Q: The target is an HTH iclR-type domain-containing protein from a Chloroflexota bacterium: MKTKKFENRIMAKLNEIAEIIRREGKISFGKLCVKAHIAPPTLYNYWRAMRDLFNDIDYEGGIFFVKQRGENHE

The starting binder is a nanobody: EVQLVESGGGLVQTGGSLRLSCTASGSIFSLPVMGWYRQVPGTQYELVAGISIFGDTIYEDSVKGRFTISRDNAKNTLYLQMNSLKPEDTGMYYCAGLHGRTGSKSWGQGTQVTVSS

A model of the two together, with the target as the first chain:
């Protein structure tokens, strides 16, 4: 119960950050740190985890962005 | 896939300290929550301490103030500093990580901690 509540909170935080990217369409690494209230090293960790969770979001050249439908074909 | 290997267990006297390590092979970043669990003989595994990829922590009440969890992402390593050890802390300690995609957990093989009177 206590463990599951903790795990759920962490997963919700990952989803929240993904939703910021989705609302913006694209957002720089630095601006995302400010909007999400997280330090840069923490955002690097988040991105590594988010990459495994969300197939509609990518990162290139310092920018997080939502993939186009054609770009998301795998 | 991620393999987890614990080390640092051993025999220690009451009041002593131990530091457990858990080294991940592969990507630790697929494990947004990691933790240390212990098995009391004849019972279920219980969470001792957990830490998120964001640095958030949770502790079992019986270890608060005595144990400290930390992670070093550069070394792919999770730590548990155990101070002021008591005989009731004796048990097999396991490192575990929650897979963010599936919700399942990867587990290490365990390391024995024995606290003598």
């Amino acid at each position: 119960m206590k463990t599951k509540k903790f795990e759920n909170r962490i997963m919700a935080k990952l989803n929240e950050i993904a939703e910021i990217i989705r609302r913006e369409g694209k957002i720089s690494f630095g601006k995302l740190c400010v909007k999400a209230h997280i330090a840069p090293p923490t955002l690097y960790n988040y991105w590594r985890a988010m990459r495994d969770l969300f197939n509609d979001i990518d990162y290139e050249g310092g920018i997080f962005f939502v993939k186009q439908r054609g770009e998301n074909h795998e | 896939e991620v393999q987890l290997v614990e080390s640092g267990g051993g025999l220690v006297q009451t009041g002593g300290s131990l530091r457990l390590s858990c080294t991940a092979s592969g990507s630790i970043f697929s494990l947004p929550v990691m933790g240390w669990y212990r098995q009391v003989p004849g019972t279920q595994y219980e969470l001792v301490a957990g830490i998120s990829i964001f640095g958030d922590t949770i502790y079992e009440d019986s270890v608060k103030g005595r144990f400290t969890i930390s992670r070093d992402n550069a070394k792919n390593t999770l730590y548990l500093q155990m101070n002021s050890l008591k005989p009731e802390d004796t048990g097999m300690y396991y490192c575990a990580g929650l897979h963010g995609r599936t919700g399942s957990k990867s587990w290490g093989q365990g390391t024995q901690v024995t606290v003598s009177s």

Where do they meet?

A: On a largely helical surface. Numbering each chain sequentially, without an antibody scheme, the binder's CDR1 and CDR2 loops cover target Phe6, Ile10, Met11 and Leu14 and reach the stretch from Thr42 to Arg48. CDR3 meets target Glu7 and Asp52. All structures and outcomes here are a model's predictions, plausible but untested.

Q: What happens with Ile53→Trp and Gly100→Glu in the binder?

A: Ile53 grazes target Asn45, Tyr46 and Ala49, while Gly100 grazes target Met11 and Leu53. The calculation disfavors the pair. Trp53 rests on target Ala49 and Glu100 on target Leu53, added contacts that don't explain the decline. The starting design remains the parent sequence, the best so far and the basis for further swaps.

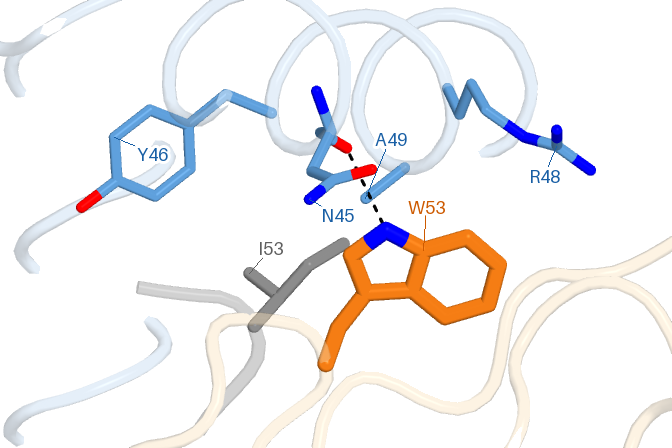
Ile53→Trp, with the old side chain gray, the new one orange, and target Asn45, Tyr46, Arg48 and Ala49 blue. Only one of the repeated predictions is pictured each time, with dashes for its possible hydrogen bonds; the text follows the consensus of the predictions, so the two can differ.

Q: And Ile51→Pro with Ile53→Leu, in CDR2?

A: Ile51 brushes target Phe6, and Ile53 has the same light contacts. This round is predicted to destabilize the complex greatly, and no reliable pose emerges. Proline may distort the strand leading into the loop.

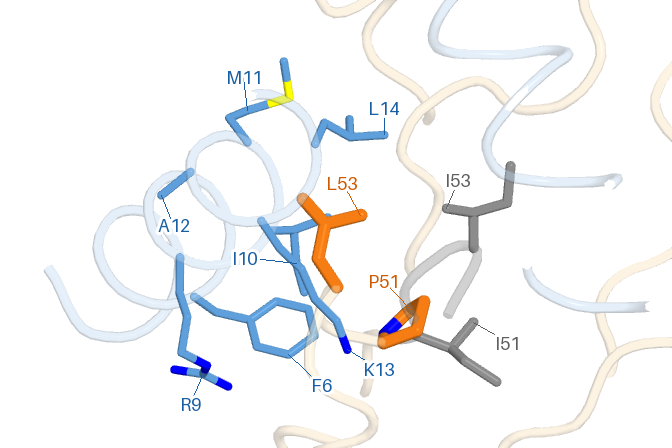
Ile51→Pro and Ile53→Leu laid onto the parent's pose, near target Phe6, Ile10 and Leu14.

Q: What about Phe29→Leu, Phe54→Tyr and Tyr59→Arg?

A: Phe29 in CDR1 lies against target Asn45 and Arg48. In CDR2, Phe54 contacts target Ile10, Lys13, Leu14, Ile17, Thr42 and Tyr46, and Tyr59's backbone hydrogen-bonds to target Lys2. The variant is inferior by the score. Leu29 meets target Arg48 and Ala49, Arg59 keeps the bond, and Tyr54 trades target Ile17 for Ile38. Its hydroxyl may suit that largely nonpolar pocket poorly.

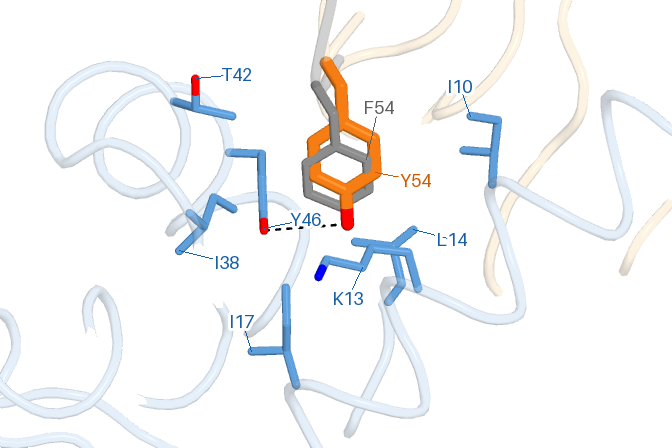
Phe54→Tyr among target Ile10, Leu14, Ile17, Ile38 and Tyr46.

Q: How do Ser30→Ala, Gly50→Ala and Phe54→Val fare?

A: Ser30 in CDR1 skims target Asp52, Gly50 in CDR2 skims target Phe6, and Phe54 occupies that pocket. Together the swaps are predicted to stabilize the complex, and they enter the parent sequence. Ala30 now contacts target Arg48, Ala50 target Phe6, and Val54 just target Thr42 and Tyr46. The backbones of binder Phe29 and Asn73 gain hydrogen bonds to target Asp52 and Arg48, respectively. A smaller residue 54 and the added methyl groups may let the loops settle closer, though no swap can be credited alone.

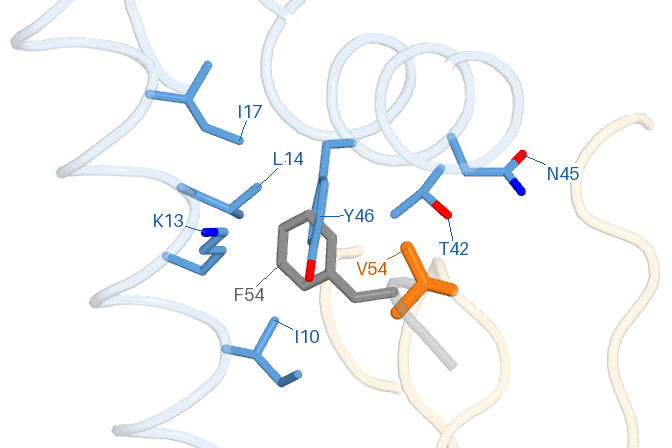
Phe54→Val beside target Ile10, Leu14, Thr42 and Tyr46.

Q: What do Tyr59→Trp and Gly100→Asn do?

A: Tyr59 makes its backbone bond to target Lys2, and Gly100 in CDR3 grazes target Met11 and Leu53. The pair is favored by the calculation and joins the parent sequence. Both positions keep their contacts, so the cause is unclear. A new bond from binder Phe29's backbone to target Arg48 suggests a shift in seating.

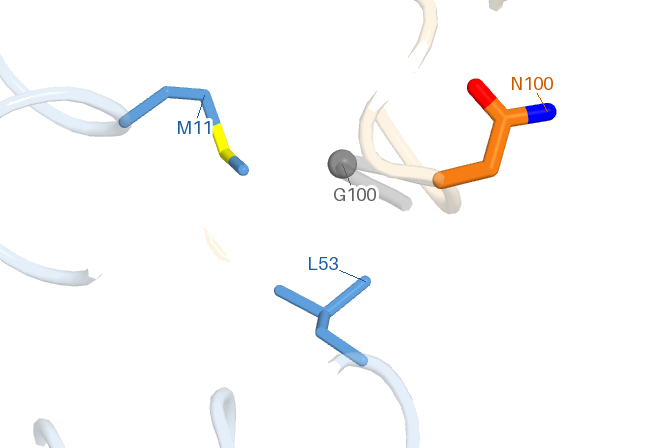
Gly100→Asn near target Met11 and Leu53.

Q: And Val33→Pro with Lys105→Arg?

A: Val33 in CDR1 sits on target Phe6, Glu7 and Ile10, and Lys105 in CDR3 forms a salt bridge with that glutamate. The change is predicted to be strongly deleterious, leaving no dependable pose. Arginine preserves the charge, so proline, which removes a backbone hydrogen-bond donor, is the likelier cause.

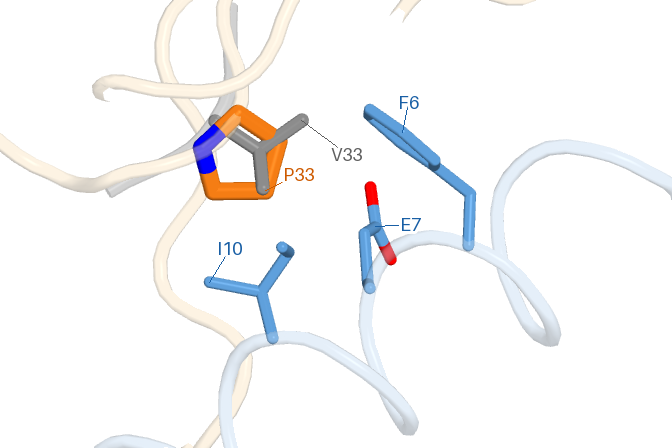
Val33→Pro with target Phe6, Glu7 and Ile10.

Q: What comes of Ile53→Tyr and Val54→Met?

A: Ile53 by now nestles against target Asn45, Tyr46 and Ala49, and Val54 against target Thr42 and Tyr46. The result is far inferior by the score. Tyr53 keeps target Asn45 and hydrogen-bonds to Arg48, and Met54 retains valine's partners, but binder Phe29 loses its backbone bonds. The added bulk may unseat CDR1.

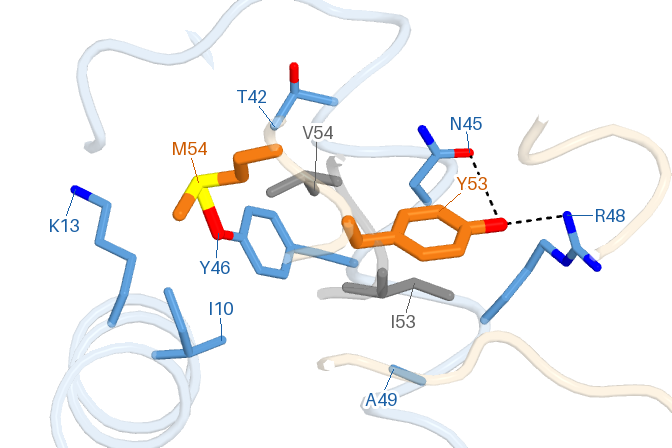
Ile53→Tyr and Val54→Met by target Thr42, Asn45, Tyr46 and Arg48.

Q: How about Phe29→Glu, Ile53→Tyr and Arg101→Ile?

A: Phe29 touches target Arg51 and bonds through its backbone to Arg48 and Asp52, with binder Ile53 on the same stretch. Arg101 in CDR3 lies on target Met11, Leu53 and Phe54, near Arg22. The calculation heavily disfavors this round and cannot place the binder confidently. Any relief of repulsion between the arginines is apparently outweighed.

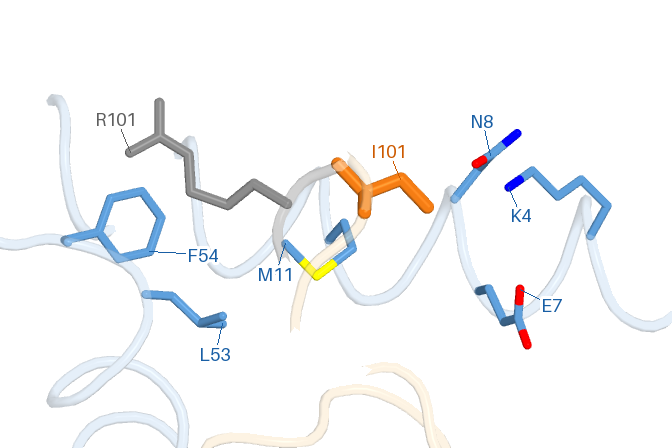
Arg101→Ile laid onto the parent's pose, near target Met11, Leu53 and Phe54.

Q: And Phe29→Tyr, Leu31→Val and Ser52→Thr?

A: Phe29 holds those same bonds, Leu31 in CDR1 has no lasting target contact, and Ser52 in CDR2 meets target Phe6 and Ile10. The swaps are predicted to destabilize the complex markedly. Tyr29 only leans on target Arg48, Val31 stays off the target, and Thr52 keeps serine's partners. Binder Ala30, Pro32 and Ile53 each lose packing, perhaps because the newly β-branched residues reshape the loops.

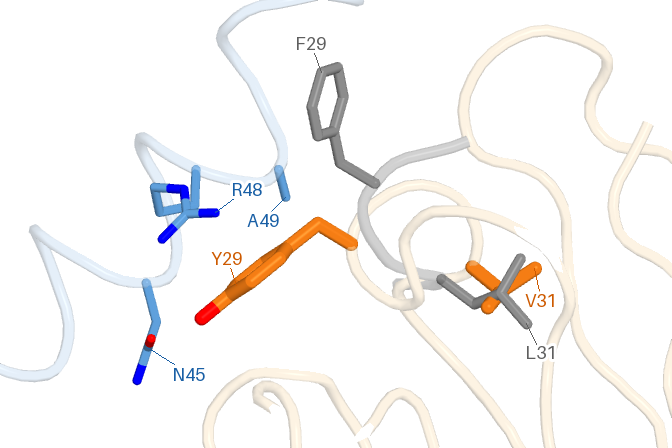
Phe29→Tyr and Leu31→Val near target Asn45, Arg48 and Ala49, with the parent laid onto the new pose.

Q: What follows from Pro32→Ala and Leu98→Gly?

A: Pro32 in CDR1 covers target Met11 and Ala49, and Leu98 in CDR3 covers target Glu7 and Met11. This pair is predicted to be highly deleterious, and the pose becomes uncertain. Both swaps remove nonpolar surface and probably loosen their loops.

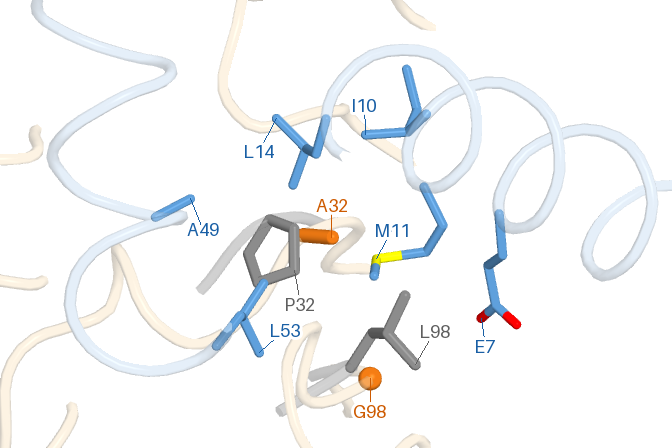
Pro32→Ala and Leu98→Gly laid onto the parent's pose, by target Glu7, Met11 and Ala49.

Q: What about Val54→Lys and Ile58→Phe?

A: Val54 touches target Thr42 and Tyr46, and Ile58, also in CDR2, touches target Lys2 and Phe6. By the score the variant is far inferior, with no trustworthy pose. Burying a charge or crowding target Phe6 could each be responsible.

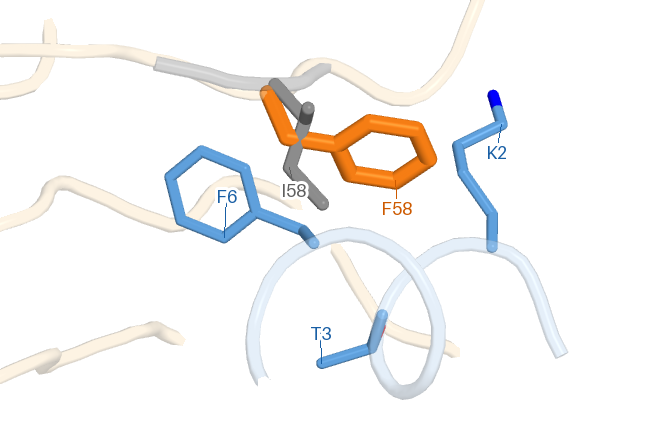
Ile58→Phe laid onto the parent's pose, beside target Lys2, Thr3 and Phe6.

Q: How do Phe29→Val, Thr57→Asn and Gly103→Leu fare?

A: Phe29 bonds to target Arg48 and Asp52, Thr57 in CDR2 brushes target Phe6, and Gly103 in CDR3 has no consistent partner. The round is strongly disfavored by the calculation. Leu103 reaches target Met11 and Asn57 still brushes Phe6, but Val29 only skims target Arg48, Ala49 and Asp52. Binder Ala30 and Pro32 also lose packing, suggesting a looser CDR1.

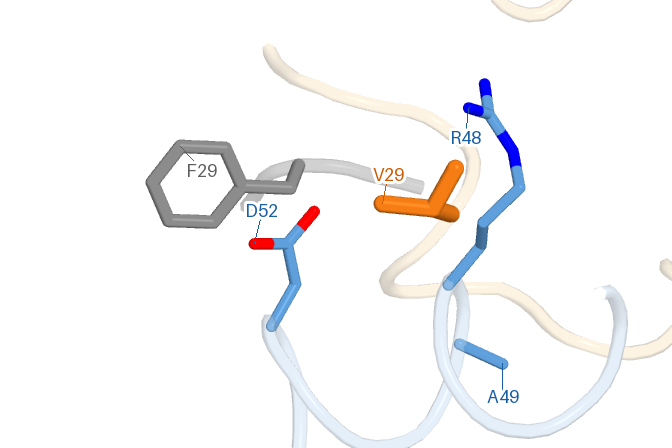
Phe29→Val near target Arg48, Ala49 and Asp52, with the parent laid onto the new pose.

Q: And Leu31→Phe with Ile53→Tyr?

A: Leu31 lacks a regular target partner, while Ile53 rests on target Asn45, Tyr46 and Ala49. These swaps are predicted to destabilize the complex severely, and no clear pose results. Every round containing Tyr53 has fared badly, so its ring may be too large, though it never appears alone.

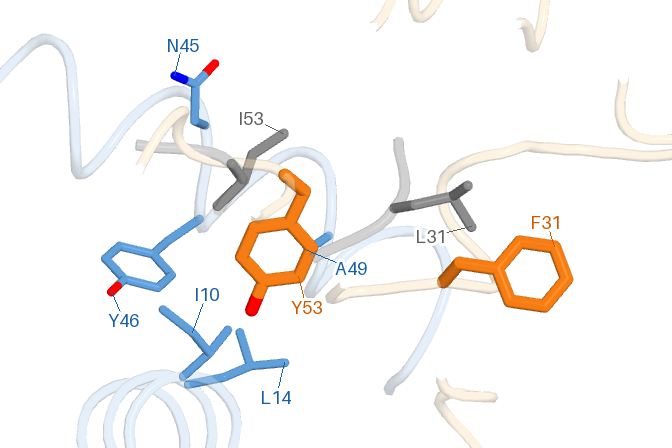
Leu31→Phe and Ile53→Tyr with target Asn45, Tyr46 and Ala49.

Q: What happens with Phe29→Tyr and Thr102→Gly?

A: Phe29 has its bonds to target Arg48 and Asp52, and Thr102 in CDR3 makes no stable contact. The pair is predicted to be about neutral, and the parent sequence stays. Tyr29 lies on target Asn45 and Arg48 without those bonds, and Gly102 grazes target Met11. New hydrogen bonds from binder Asn100 to target Asp52 and the Ala49 backbone may compensate.

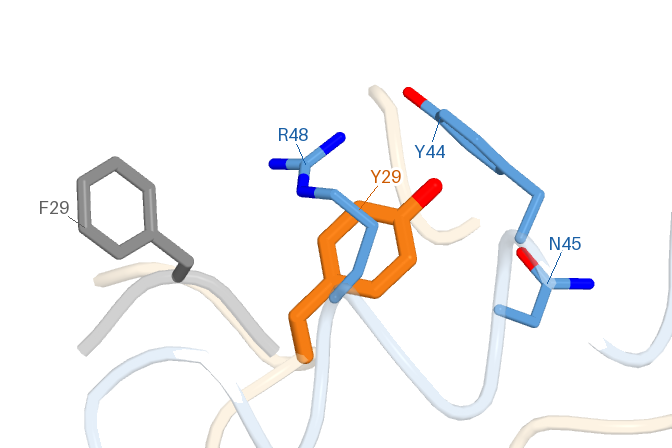
Phe29→Tyr near target Tyr44, Asn45 and Arg48, with the parent laid onto the new pose.

Q: What do Ala50→Leu and Gly103→Ser do?

A: Ala50 sits against target Phe6, and Gly103 has no steady partner. The calculation disfavors them. Leu50 adds target Thr3 and Ser103 gains nothing, while CDR1 loses a bond to target Arg48 and packing on Ala49. Leucine may tilt the binder.

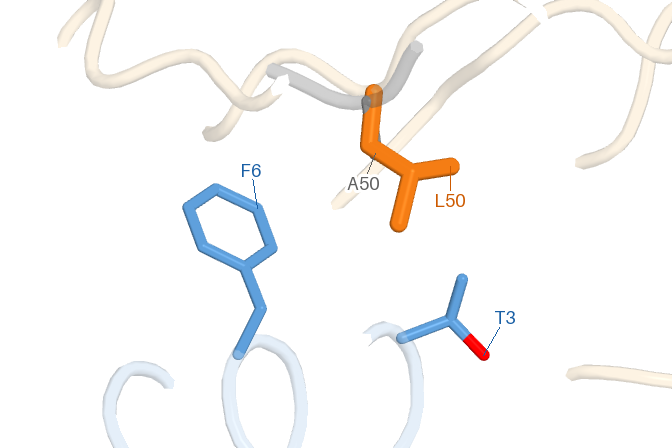
Ala50→Leu beside target Thr3 and Phe6.

Q: How about Ile28→Val, Leu31→Tyr and Val54→Pro?

A: Ile28 in CDR1 contacts target Asp52, Leu31 stays off the interface, and Val54 meets target Thr42 and Tyr46. The combination is predicted to be very deleterious. Neither Val28 nor Tyr31 holds a contact, Pro54 keeps only target Tyr46, and binder Phe29 loses its backbone bonds. Both loops may have changed shape.

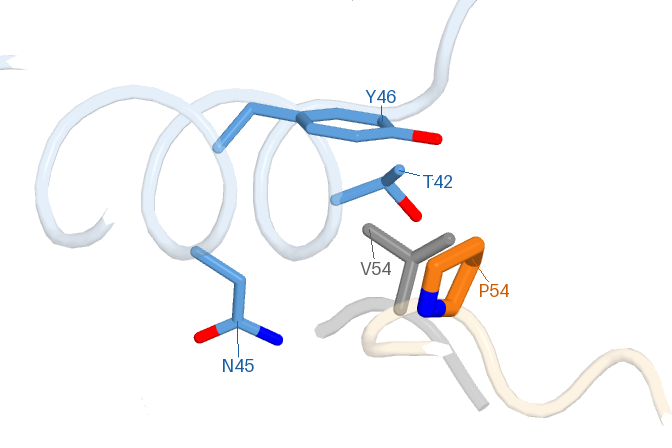
Val54→Pro by target Thr42, Asn45 and Tyr46.

Q: And Ser27→Thr, Ser52→Asp and Leu98→Gln?

A: Ser27 in CDR1 grazes target Asp52, Ser52 meets target Phe6 and Ile10, and Leu98 covers target Glu7 and Met11. This variant is inferior by the score. Binder Thr27 and Asp52 keep the old contacts, but Gln98 only brushes leucine's partners. A charge beside nonpolar residues and weaker CDR3 packing could both contribute.

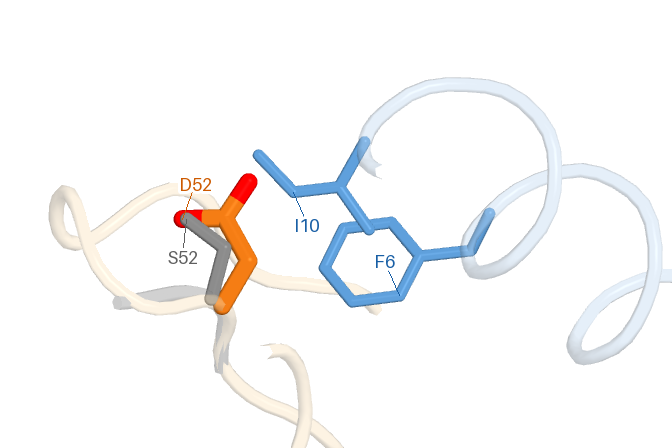
Ser52→Asp with target Phe6 and Ile10.

Q: What comes of Leu31→Pro and Val33→Leu?

A: Leu31 has no persistent contact, and Val33 sits on target Phe6, Glu7 and Ile10. The calculation sharply disfavors the pair. Pro31 stays off the target, Leu33 loses target Ile10, and binder Phe29 loses its hold on target Arg48 and Arg51. Every round replacing Leu31 does poorly, so it may support CDR1 from within.

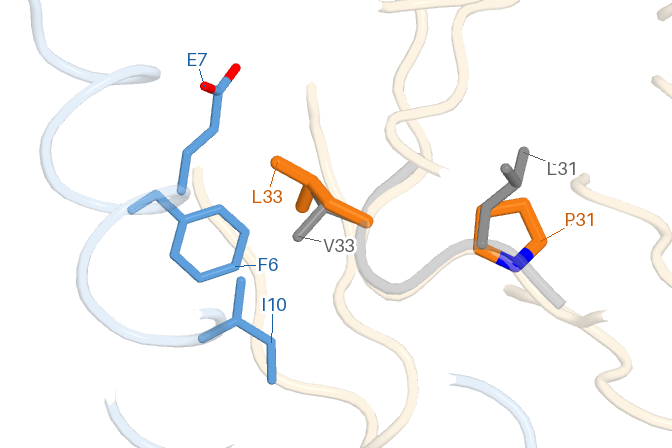
Leu31→Pro and Val33→Leu near target Phe6, Glu7 and Ile10.

Q: Which design is best overall?

A: The one carrying Ser30→Ala, Gly50→Ala, Phe54→Val, Tyr59→Trp and Gly100→Asn: EVQLVESGGGLVQTGGSLRLSCTASGSIFALPVMGWYRQVPGTQYELVAAISIVGDTIWEDSVKGRFTISRDNAKNTLYLQMNSLKPEDTGMYYCAGLHNRTGSKSWGQGTQVTVSS

It is far superior to the start by the score, and its interface is predicted with moderate confidence.

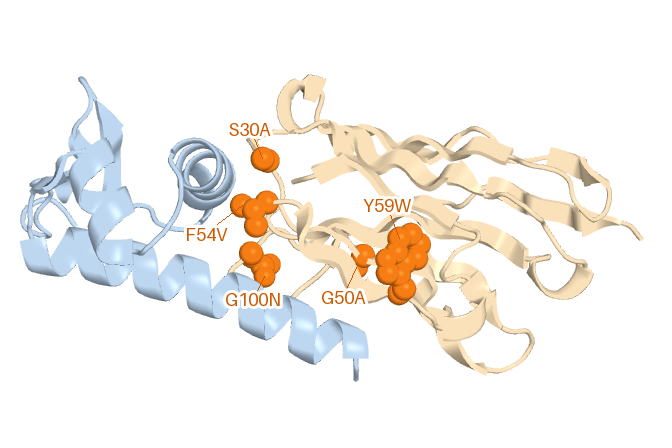
The final complex, with the target pale blue, the binder pale orange and side chains that differ from the start as orange spheres.

Q: What does this target want from a binder?

A: The predictions favor compact, uncharged side chains around target Phe6 and Ile10, supplied by binder Val33, Ala50 and Ser52, with Ile58 alongside. They favor modest aliphatic residues, binder Ile53 and Val54, against target Tyr46. Binder Pro32, Leu98 and Arg101 cover target Met11, and binder Lys105 offers a positive charge to target Glu7. In CDR1, an aromatic residue 29 and a small Ala30 suit the helix bearing target Arg48 and Asp52, where Phe29 makes backbone hydrogen bonds.

The predictions go against new prolines in CDR1 or CDR2, extra bulk at binder positions 50, 53 and 54, charge at 52 or 54, and replacing Leu31 or Leu98. Because the swaps come in groups, each single-position preference remains an inference.